Interviewer: The target is the bacterial peptidoglycan-associated lipoprotein Pal: MTEAPRPKDLSELQDEFERQGLIGDVFFDFDKYELRADARDRLAKNAEFFNSEEGRKYTYTIEGHCDERGTNEYNIALGQRRASSALDYLTSLGVDRERFKTISYGEERPVCTESTEACWQRNRRAHFVLSGRVN

The starting nanobody, numbered sequentially along its chain, is: QVQLVESGGGLVQAGGSLRLSCTASGRTSSIMAMAWFRQAPGKEREFLATVKFDNDITYYMDSVKGRFTISRDKGKNTVYLQMDSLKPEDTAVYYCTATLKDSKGKIYWGQGTQVTVSS

Designer: All structures and binding changes here are computed predictions, not laboratory measurements.

Interviewer: Does K52Y+T99K push the nanobody's affinity up or down?

Designer: Down, by prediction. These replacements put an aromatic ring in CDR2 and a positive charge in CDR3. Neither the start nor this variant docks convincingly, so contacts cannot explain the decline.

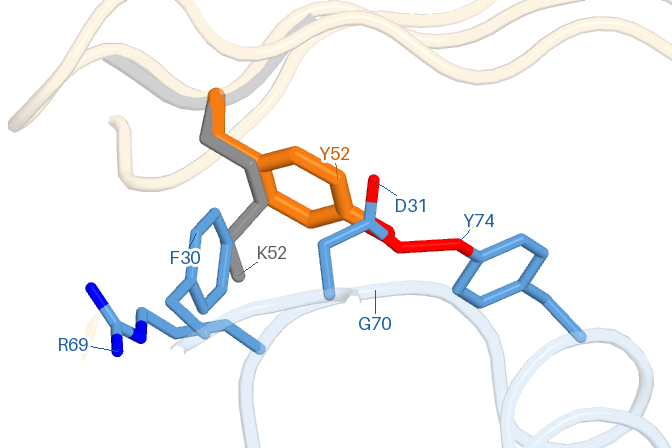
K52Y near Pal's Phe30 and Tyr74, with the earlier binder overlaid on the variant's pose, the old side chain gray, the new orange and target residues blue. Each close-up shows one of several predicted models, with close polar atoms joined by dashes; the description keeps to bonds found in a majority of the models.

Interviewer: Gain, loss or no change from A35V?

Designer: A predicted loss. Valine adds branched bulk in CDR1, but the nanobody's placement remains uncertain.

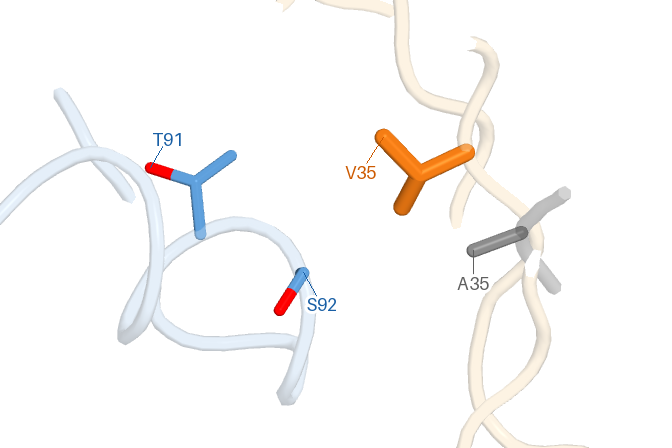
A35V beside Pal's Thr91 and Ser92.

Interviewer: What would you anticipate from N55D+K104G?

Designer: A decline in modelled binding. CDR2 gains a negative charge and CDR3 loses a positive one, with no dependable contacts to implicate either.

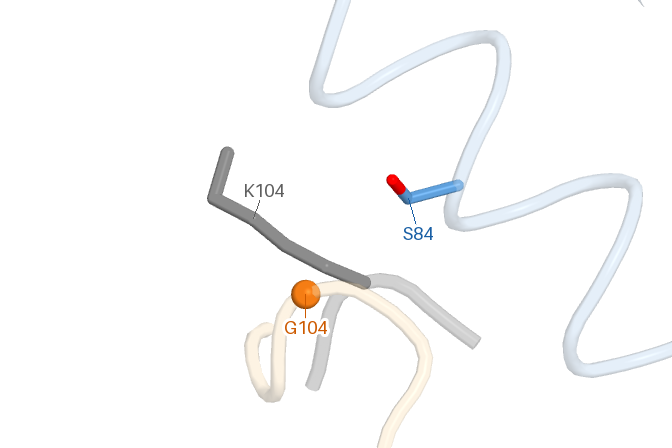
K104G near Pal's Ser84, with the earlier binder overlaid.

Interviewer: Should Y59E go into affinity maturation?

Designer: No; it is predicted to undermine binding. An acid replaces a CDR2 aromatic ring, and the docking stays unresolved.

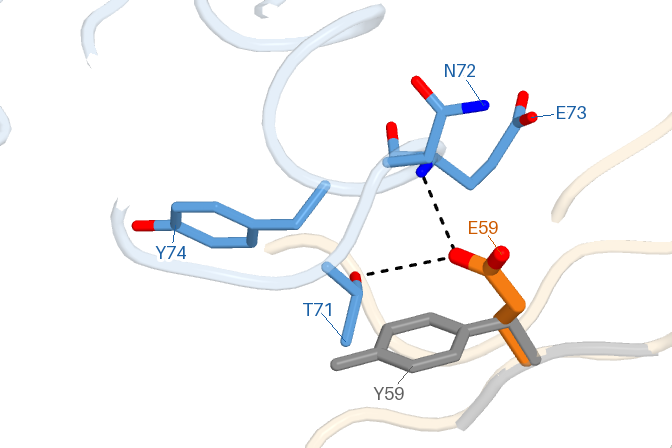
Y59E near Pal's Thr71, Asn72, Glu73 and Tyr74.

Interviewer: Explain what Y59L+I107D does.

Designer: It impairs predicted binding. CDR2 loses that same ring and a hydrophobic CDR3 residue becomes charged, but no reliable interface shows which matters.

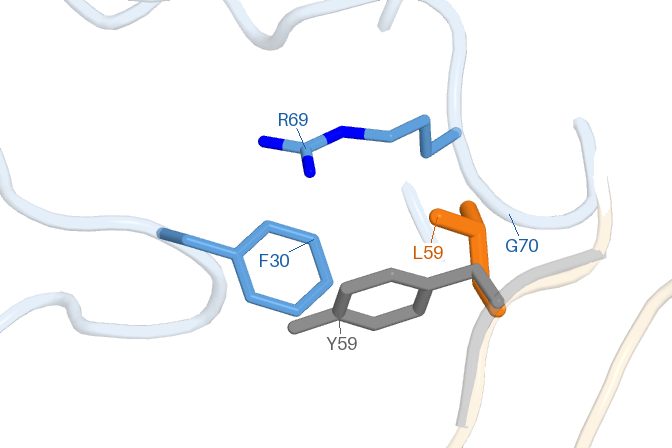
Y59L near Pal's Phe30, Arg69 and Gly70, with the earlier binder overlaid.

Interviewer: What's A35L+K52Y likely to do?

Designer: Likely diminish binding, the model says. Both add hydrophobic bulk, in CDR1 and CDR2 respectively, without settling the nanobody anywhere.

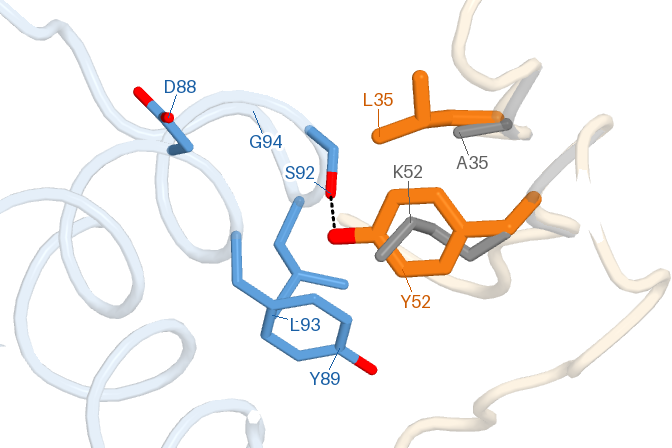
A35L+K52Y near Pal's Tyr89, Ser92 and Leu93, with the earlier binder overlaid.

Interviewer: Does N55L move affinity up or down?

Designer: The prediction is down. Leucine removes a polar amide from CDR2, and no trustworthy contacts explain the drop.

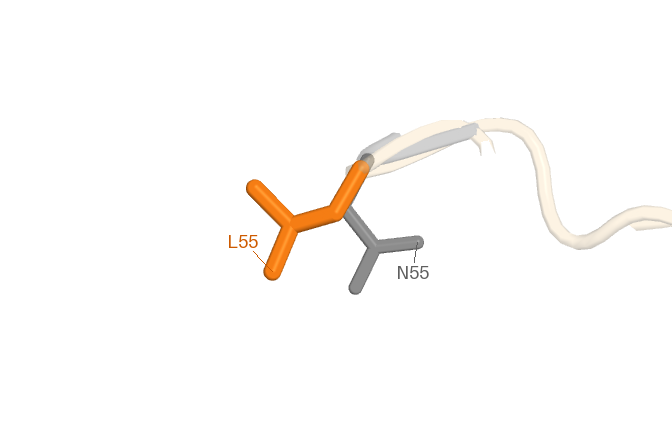
N55L, with the earlier binder overlaid and no target residue close enough to draw.

Interviewer: Gain, loss or no change from Y59L alone?

Designer: A computed loss. The pose is still uncertain, but since glutamate also does worse here, hydrophobicity and charge both seem poor substitutes for tyrosine's ring.

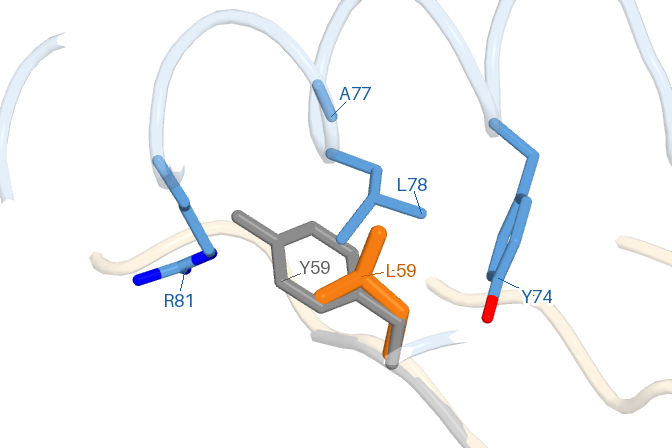
Y59L near Pal's Tyr74, Leu78 and Arg81, with the earlier binder overlaid.

Interviewer: What outcome would you expect from G105K?

Designer: A predicted decline. A long, charged side chain replaces a flexible CDR3 glycine, with no credible interface to say why that hurts. The start remains the running best.

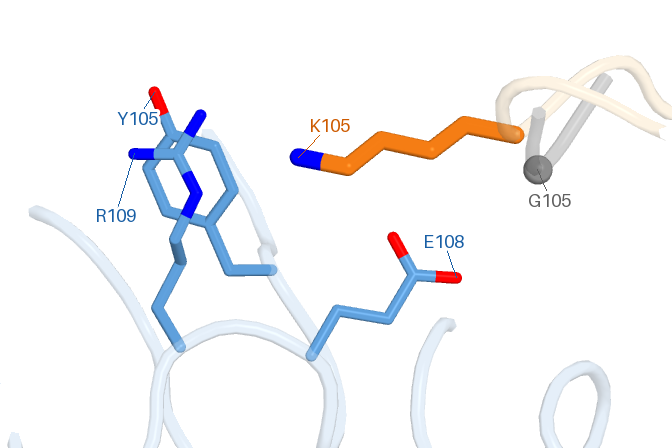
G105K near Pal's Tyr105, Glu108 and Arg109, with the earlier binder overlaid.

Interviewer: Should K52R go forward?

Designer: Yes; it boosts predicted binding greatly and becomes the running best. The nanobody now has a well-defined position, with its CDR2 Arg52 lying against Pal's loop residues Gly94 and Asp96. Lysine is also positive, so I infer that arginine's flat guanidinium group, with its extra hydrogen-bond donors, suits this loop better. The gain comes despite a like charge nearby, Pal's Arg56.

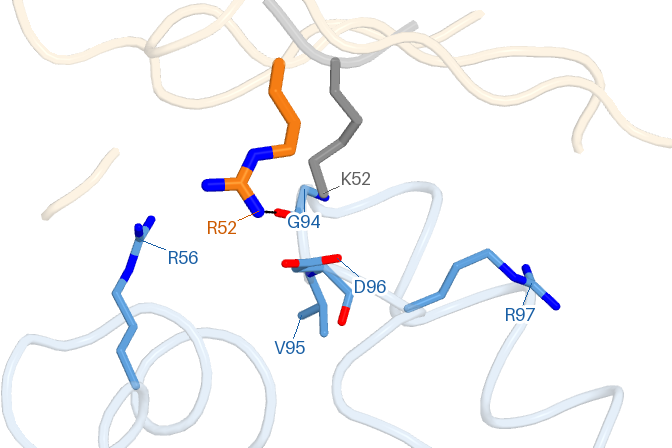
K52R beside Pal's Arg56, Gly94 and Asp96.

Interviewer: Explain what K104R does on top of that.

Designer: It leaves predicted binding essentially unchanged, so it isn't kept. Either CDR3 residue hydrogen-bonds to Pal's Glu48 through the nanobody's backbone, which may be why the swap matters little. Elsewhere, framework Phe47 loses its contact with Pal's Thr91.

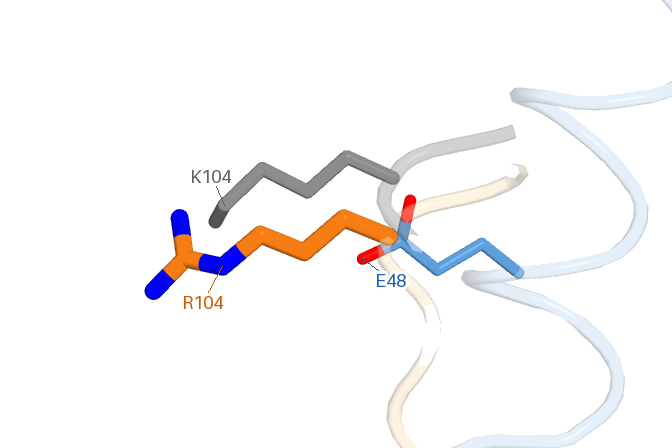
K104R beside Pal's Glu48.

Interviewer: What's K104R+I107V likely to do?

Designer: Likely enhance binding, by a large predicted margin, and both replacements enter the running best. The backbone bond to Glu48 persists. In CDR3, Ile107 touches Pal's Tyr89 and Leu93, whereas Val107 touches only Leu93. Meanwhile the nanobody's Thr50 gains contact with Pal's Ser92 and a hydrogen bond to its backbone.

Since K104R alone changes little, valine appears to make the difference, at least alongside Arg104. Perhaps the smaller side chain lets the nanobody settle closer to this helix.

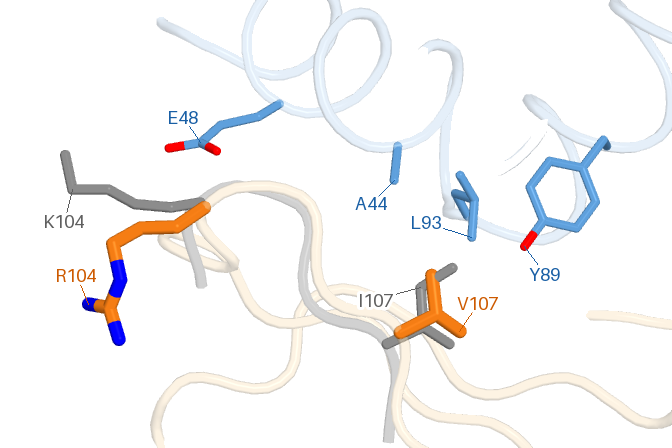
K104R+I107V near Pal's Ala44, Glu48, Tyr89 and Leu93.

Interviewer: Does A35H push affinity up or down?

Designer: Sharply down in the prediction. The nanobody's Ala35 rests against Pal's Ser92, and with histidine the docking becomes uncertain. An imidazole ring probably needs more room than this spot offers.

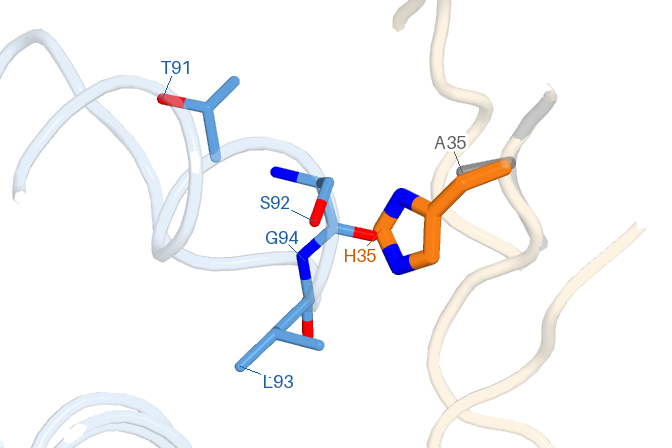
A35H, overlaid on the earlier pose, near Pal's Thr91, Ser92 and Leu93.

Interviewer: Gain, loss or no change from T99V+R104H?

Designer: A large predicted loss. In the running best, CDR3's Thr99 meets Pal's Leu93 and Arg104 makes the backbone bond to Glu48. The variant has no reliable placement. It gives up both a hydroxyl and a long cationic side chain, and either could be responsible.

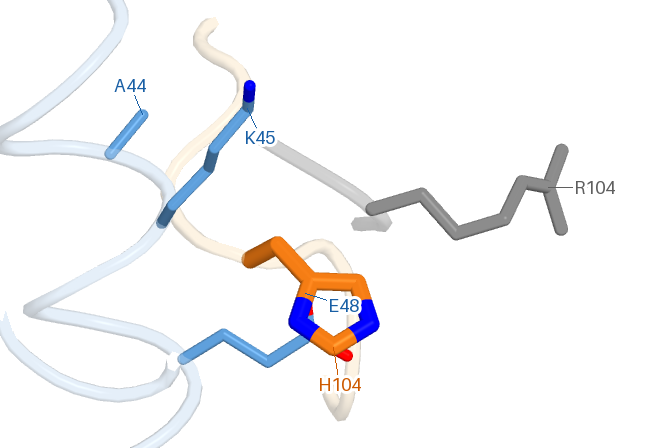
R104H, overlaid on the earlier pose, near Pal's Ala44, Lys45 and Glu48.

Interviewer: What would you anticipate from S103D+R104Y?

Designer: A steep decline in modelled binding. The nanobody's Ser103 only grazes Pal's Glu48, next to Arg104's backbone bond, and the variant no longer docks clearly. Adding an acid and removing a positive charge beside a glutamate could be unfavorable, though the two effects can't be separated.

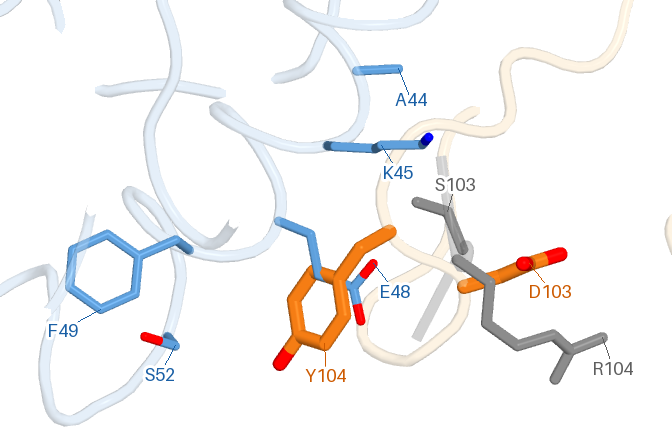
S103D+R104Y, overlaid on the earlier pose, near Pal's Lys45, Glu48 and Phe49.

Interviewer: Should A35D go into affinity maturation?

Designer: No; it severely undermines predicted binding. Alanine's contact with Pal's Ser92 gives way to an unresolved pose. Burying a charge may be costly, but valine and histidine also do worse here, so size is the simpler inference.

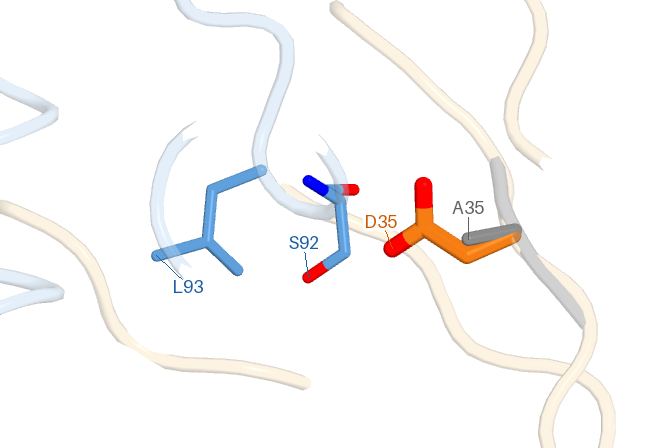
A35D, overlaid on the earlier pose, near Pal's Ser92 and Leu93.

Interviewer: Explain what A33I+Y59Q does.

Designer: It greatly impairs predicted binding. CDR1's Ala33 brushes Pal's Ser92, Leu93 and Gly94, while CDR2's Tyr59 lies against Pal's Thr91 and Arg97. The variant's placement is doubtful. Isoleucine might crowd the first patch, or glutamine might cover the second less well than a flat ring.

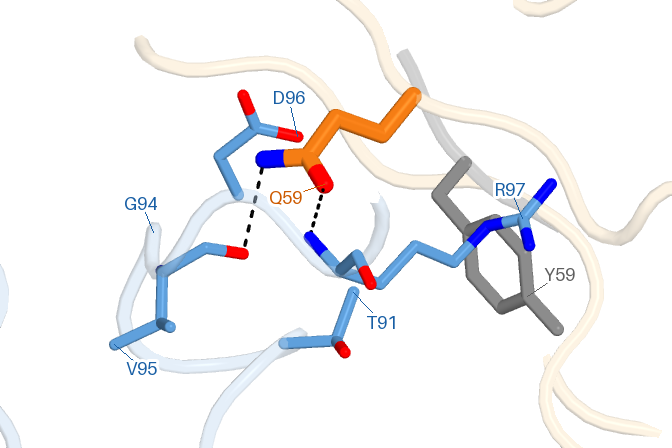
Y59Q near Pal's Thr91, Gly94, Asp96 and Arg97.

Interviewer: What's G105F likely to do?

Designer: Likely diminish binding, and heavily, according to the model. The nanobody's Gly105 skims Pal's helix at Asp41, Ala44, Lys45 and Glu48; with phenylalanine, no dependable arrangement emerges. Lysine also does worse here, so CDR3 may need glycine's smallness or flexibility.

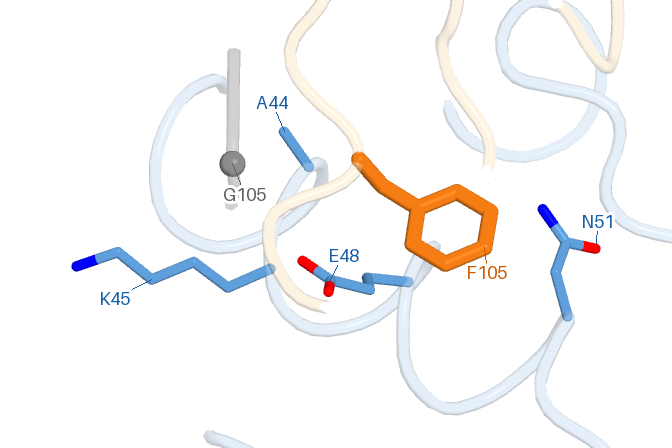
G105F, overlaid on the earlier pose, near Pal's Ala44, Lys45, Glu48 and Asn51.

Interviewer: Which design comes out best overall?

Designer: The one carrying K52R+K104R+I107V, which has a confidently modelled interface and far better predicted binding than the start: QVQLVESGGGLVQAGGSLRLSCTASGRTSSIMAMAWFRQAPGKEREFLATVRFDNDITYYMDSVKGRFTISRDKGKNTVYLQMDSLKPEDTAVYYCTATLKDSRGKVYWGQGTQVTVSS

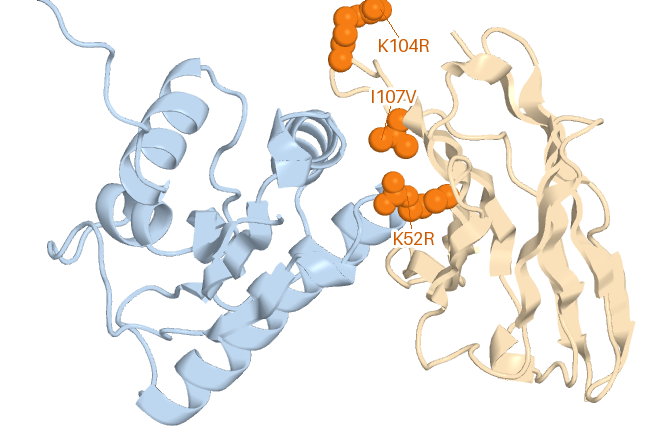
The final complex, with Pal pale blue, the nanobody pale orange and side chains that differ from the start as orange spheres.

Interviewer: What does this target want from a binder?

Designer: The predictions favor a close fit around Pal's helical stretch from Asp88 to Leu93 and the loop after it. The nanobody's Phe37, Phe47 and Met61 supply hydrophobic framework surface against that helix. Small Ala35 meets Ser92, Thr99 and compact Val107 meet Leu93, and aromatic Tyr59 covers Thr91 and Arg97.

The polar anchors are hydrogen bonds from the nanobody's Thr50 and Arg52 to the backbones of Pal's Ser92 and Gly94, respectively. The nanobody's Asp54 forms a salt bridge with Pal's Arg56, perhaps offsetting Arg52's nearby charge. Position 104 reaches Pal's Glu48 through its backbone, with lysine and arginine comparable where tested alone.

The predictions argue against enlarging the nanobody's Ala35 or Gly105, or giving up Tyr59's ring. More tentatively, since the evidence comes from paired replacements, they discourage bulk at 33 and a shift toward negative charge at 103 and 104.